# Fitting a helical minibinder to an ASCH domain-containing protein

How can a binder cover exposed hydrophobic side chains while accommodating the acidic groups beside them? This site on an ASCH domain-containing protein mixes both, and a 90-residue minibinder faces it with three helices. Every structure and binding effect here is computed by a prediction model, not measured.

Target: MISTEEYKRTDAQPELYTLLSTGRVLHLTLKRKWFEMIAKGIKTEEYREIKPYWTKRFKNFLVEQPFDYIIFKNGYAKNCPEMKVELLGIEFGESKVEWSGEKQKCYVLKLGKILYCNALM

Starting binder: GEAARLRRRALSLAARLMDQAARGERLSVSVIRQLAETNDRYVRAKFERYRRAARASGMPDRLPRIDALERKQNRYHRGPAEGMLRLAAQ

Each step modifies the incumbent, the best design so far, and only predicted improvements carry forward. Residues belong to the binder unless marked as the target's.

## Step 1: A14Y

Problem: A14, in helix 1, rests against target L62. What does tyrosine do here?

Solution: The variant is predicted to bind far worse. Y14 touches target T55, K59 and L62 and hydrogen-bonds to target Y107, but M18 loses target F61 and L62. The bulky ring probably disrupts a close fit.

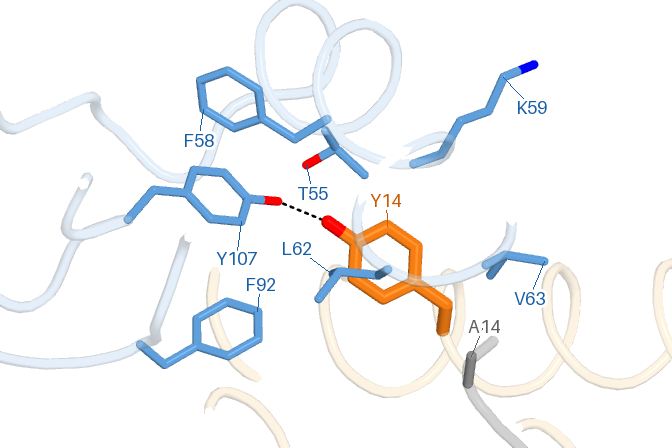
A14Y near target T55, K59, L62 and Y107, with the old side chain gray, the new orange and target residues blue. In every panel, a dashed line is a polar contact in that particular model; a bond that most other predictions lack is treated as absent in the text.

## Step 2: M59L

Problem: Loop residue M59 contacts target T10 and L16. How does leucine compare?

Solution: Predicted binding is about the same. L59 only grazes target I2, while Y50 picks up target L16, perhaps compensating.

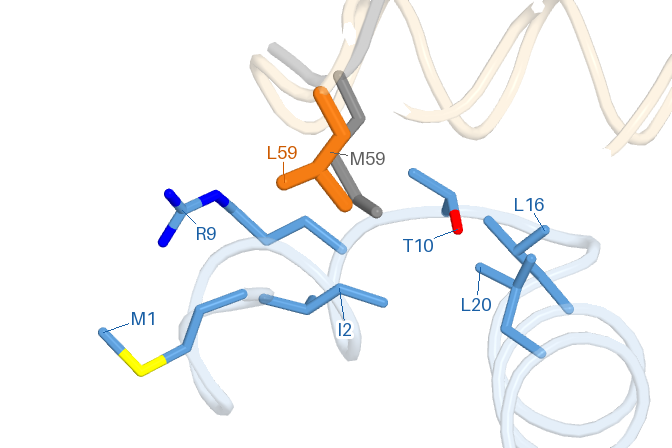
M59L near target I2, T10 and L16.

## Step 3: R7N/N39M/L87V

Problem: R7 (helix 1) forms a salt bridge with target E64, N39 (helix 2) hydrogen-bonds to target L62's backbone, and L87 (helix 3) touches target F92 and G93. What follows from replacing them?

Solution: The prediction hardly moves. N7 and V87 make only marginal contact, while M39 meets target V63. New contacts, including L27 with target F92, may offset the losses.

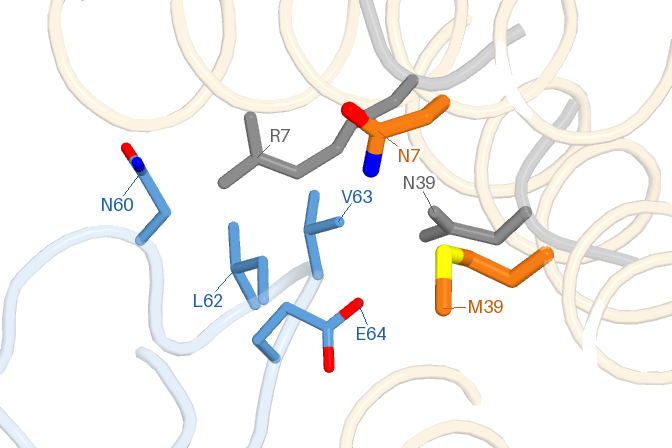
N39M and R7N near target L62, V63 and E64.

## Step 4: G58Y/M59L/K72H

Problem: In the loop, G58 grazes target R9 and M59 contacts target T10 and L16. K72, in helix 3, pairs with target D68. How do these changes fare?

Solution: The variant is predicted to bind about as well. Y58 and H72 lack steady contacts and L59 skims target L16, suggesting that the lost salt bridge is dispensable.

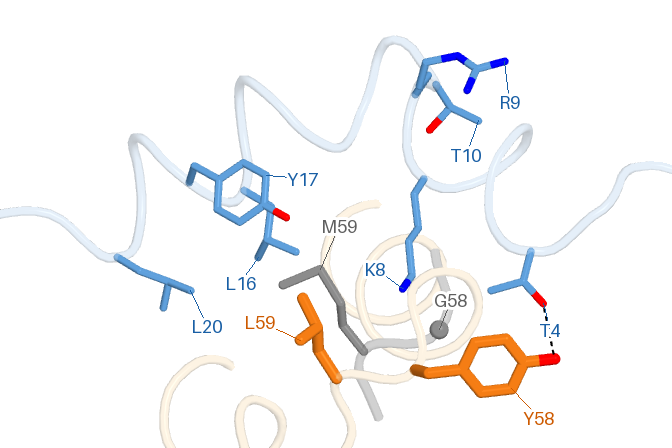
M59L and G58Y near target R9, T10 and L16.

## Step 5: H77L

Problem: H77, in helix 3, scarcely reaches target L62. What happens with leucine?

Solution: This design is predicted to bind better and becomes the incumbent. L77 settles against target V63. Q73 gains hydrogen bonds to target E64 and target V63's backbone, and Y76 to target F61's backbone. Leucine likely suits the nonpolar valine better than histidine does, helping its neighbours into place.

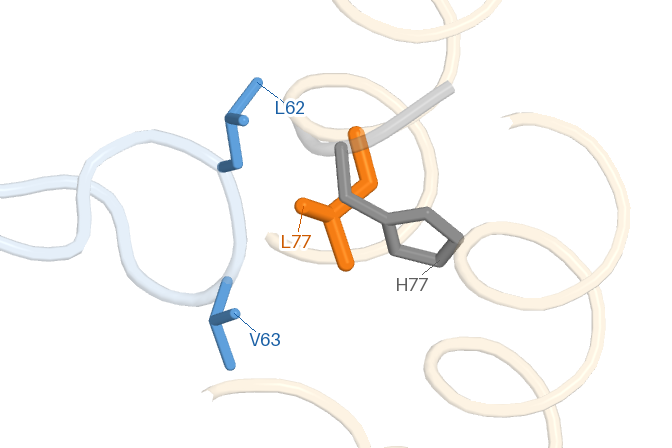
H77L beside target L62 and V63.

## Step 6: G83S

Problem: G83, in helix 3, lightly touches target E91 and F92. What does adding a small polar side chain do?

Solution: Predicted binding stays level. S83 contacts target E91 and hydrogen-bonds to target F92's backbone, but R86 loses its salt bridge to target E91. These effects may cancel.

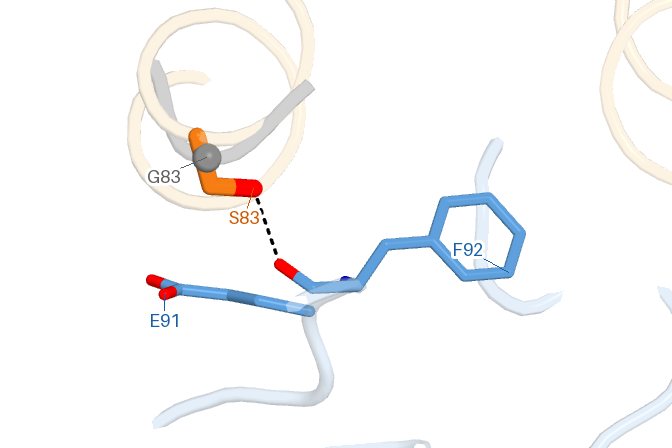
G83S beside target E91 and F92.

## Step 7: A14V/Y50R/K72N

Problem: A14 touches target L62, Y50 (helix 2) lies against target E15 and L19, and K72 pairs with target D68. What is the combined effect?

Solution: The binder is predicted to bind far worse, and its pose shifts. V14 retains target L62 while M18 loses it, R50 has no steady partner, and N72 grazes target Q65. Crowding at position 14 or losing the ring at 50 could be responsible, but neither is isolated.

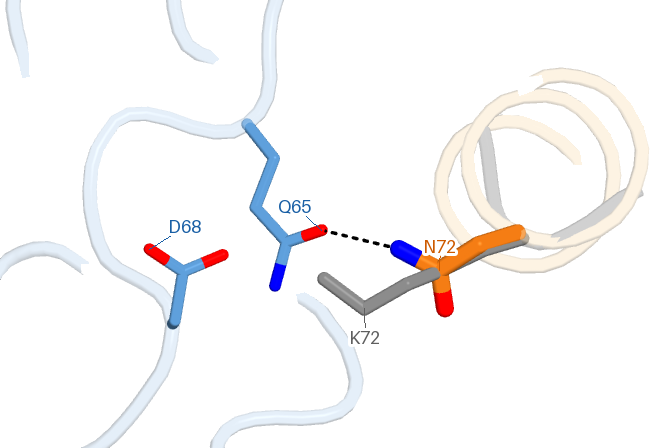
K72N near target Q65 and D68.

## Step 8: L35M/K46R/L87F

Problem: In helix 2, L35 contacts target L62 and K46 pairs with target E64. L87 covers target F92 and G93. How do chemically related replacements compare?

Solution: They leave predicted binding essentially unchanged. M35 keeps target L62 and F87 adds target K105, but R46 loses the salt bridge and Q73 its hydrogen bonds, plausibly an even trade.

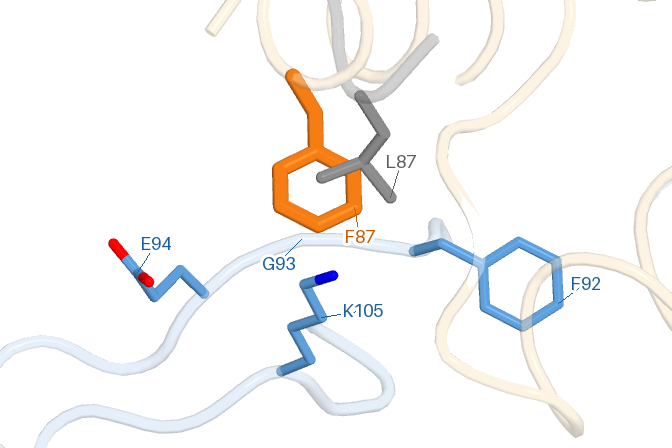
L87F near target F92, G93 and K105.

## Step 9: R9E/P80A/G83S

Problem: R9, in helix 1, has no steady target contact. In helix 3, P80 grazes target L62, I90 and E91, and G83 grazes target E91 and F92. What results?

Solution: Predicted to bind better, this variant becomes the incumbent. S83 again bonds to target F92's backbone and Y76 gains target I90, while the contacts at 9 and 80 are unchanged. G83S alone was neutral, so the other changes presumably contribute. Removing proline may regularize helix 3, though the contacts do not settle the cause.

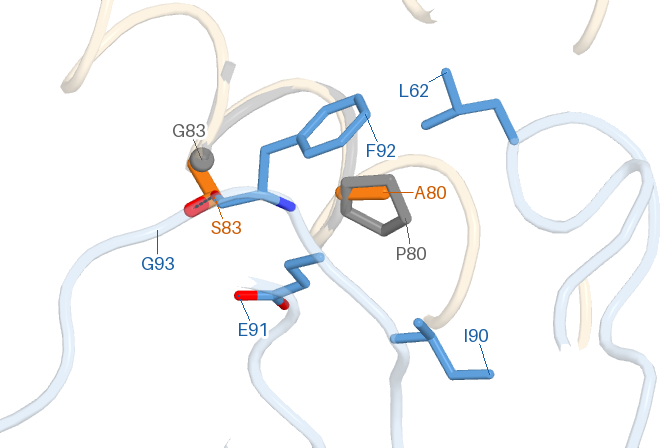
G83S and P80A near target I90, E91 and F92.

## Step 10: Q90H

Problem: The terminal Q90 brushes target E94. Does histidine alter anything?

Solution: The variant is predicted to bind similarly. H90 finds no lasting partner, as might be expected at a mobile chain end.

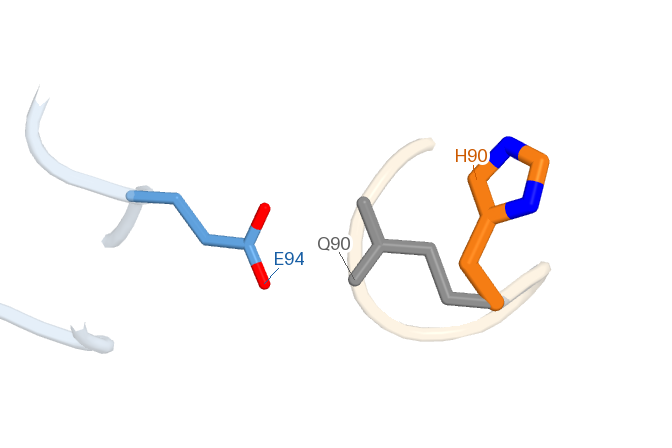
Q90H near target E94.

## Step 11: R65I

Problem: R65, in helix 3, leans on target L20. How does isoleucine fare?

Solution: No real difference in binding is predicted. The shorter I65 hardly reaches target L20, so its hydrophobic surface probably goes unused.

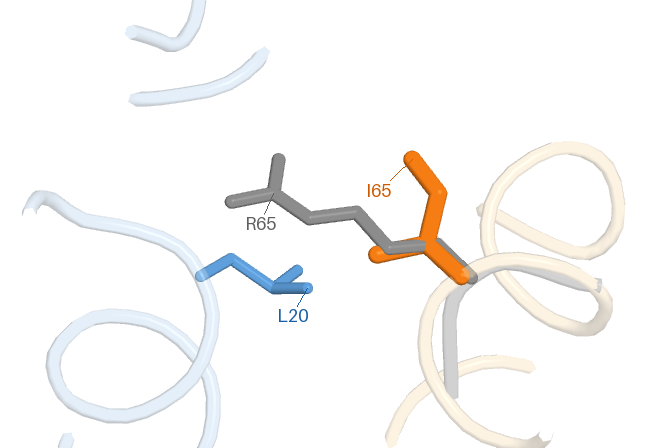
R65I beside target L20.

## Step 12: L17A

Problem: L17, in helix 1, sits against target L62. What does trimming it do?

Solution: Predicted binding holds steady. A17 only skims target L62, suggesting that other residues cover that leucine adequately.

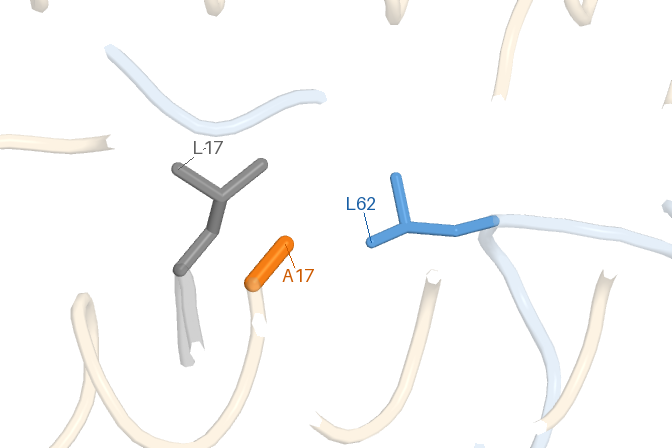
L17A beside target L62.

## Step 13: L11E/Y50W/S57Q

Problem: L11 (helix 1) touches target N60 and V63, Y50 touches target E15 and L19, and S57 (helix 2) grazes target R9 and Q13. How does this combination compare?

Solution: It is predicted to bind much like the incumbent. E11 loses target V63, W50 adds target L16, and Q57 rests on target Q13. The added packing may balance the loss.

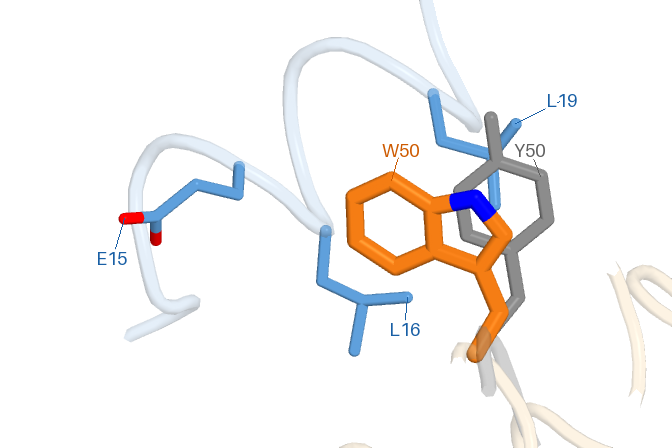
Y50W near target E15, L16 and L19.

## Step 14: L35I/N39Q/A53G

Problem: Along helix 2, L35 contacts target L62, N39 bonds to that residue's backbone, and A53 grazes target Q13 and L16. What do these changes produce?

Solution: The result is predicted to bind far worse. Q39 keeps the hydrogen bond, but I35 barely reaches target L62, F47 loses target L19, and Y76 loses target I90. Isoleucine's branching, glutamine's length or glycine's tendency to loosen helices could each contribute.

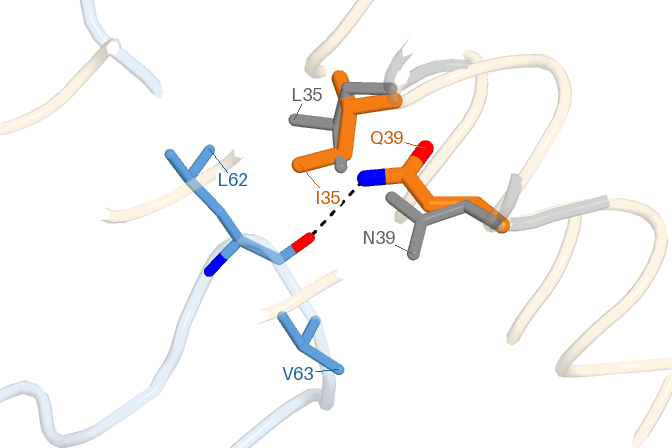
N39Q and L35I near target L62 and V63.

## Step 15: R49H

Problem: R49, in helix 2, forms a salt bridge with target E15. What happens with histidine?

Solution: Predicted binding is little changed, although H49 makes no steady contact. The bridge may be worth little because water competes for its charges.

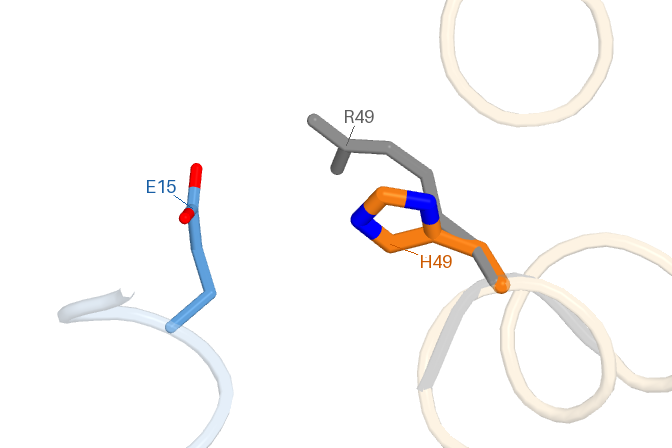
R49H near target E15.

## Step 16: F47I

Problem: F47, in helix 2, lies against target L19. What does a smaller hydrophobic residue do?

Solution: The variant is predicted to bind about equally well. I47 has no stable target contact, so losing target L19 here probably does not by itself explain steps 7 and 14.

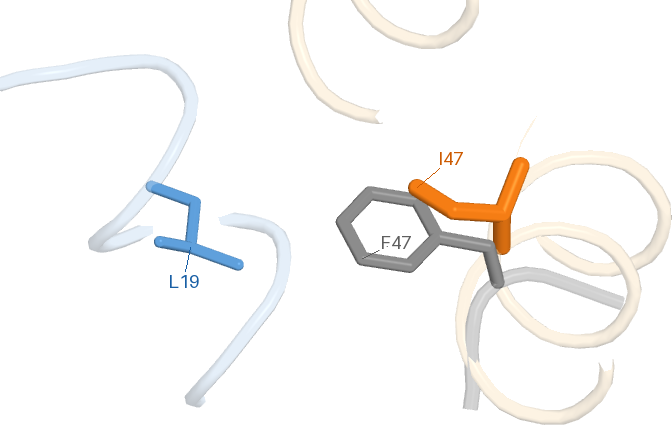
F47I near target L19.

## What the target wants

The best design carries R9E/H77L/P80A/G83S. It is predicted to bind far better than the start, with a confidently modelled interface.

Final binder: GEAARLRREALSLAARLMDQAARGERLSVSVIRQLAETNDRYVRAKFERYRRAARASGMPDRLPRIDALERKQNRYLRGAAESMLRLAAQ

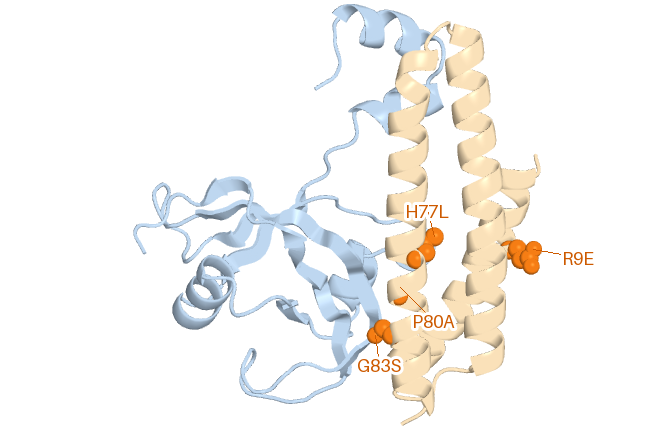
The final complex, with the target pale blue, the binder pale orange and the changed side chains as orange spheres.

The predictions favor close hydrophobic packing around target L62, V63 and F92: a small A14, with larger nonpolar side chains at M18, L35, L77 and M84. Around them, N39, Q73, Y76 and S83 hydrogen-bond to the target's backbone, and Y42 to target E64. Only leucine at 77 shows a predicted benefit alone, while E9, A80 and S83 are favored as a set.

The salt bridges at 49 and 72 and the packing at 17, 47, 59 and 65 appear individually expendable. The predictions argue against bulk at 14. Less certainly, because these changes came in combinations, they disfavor replacing the aromatic ring at 50 with arginine, and putting isoleucine at 35, glutamine at 39 or glycine at 53.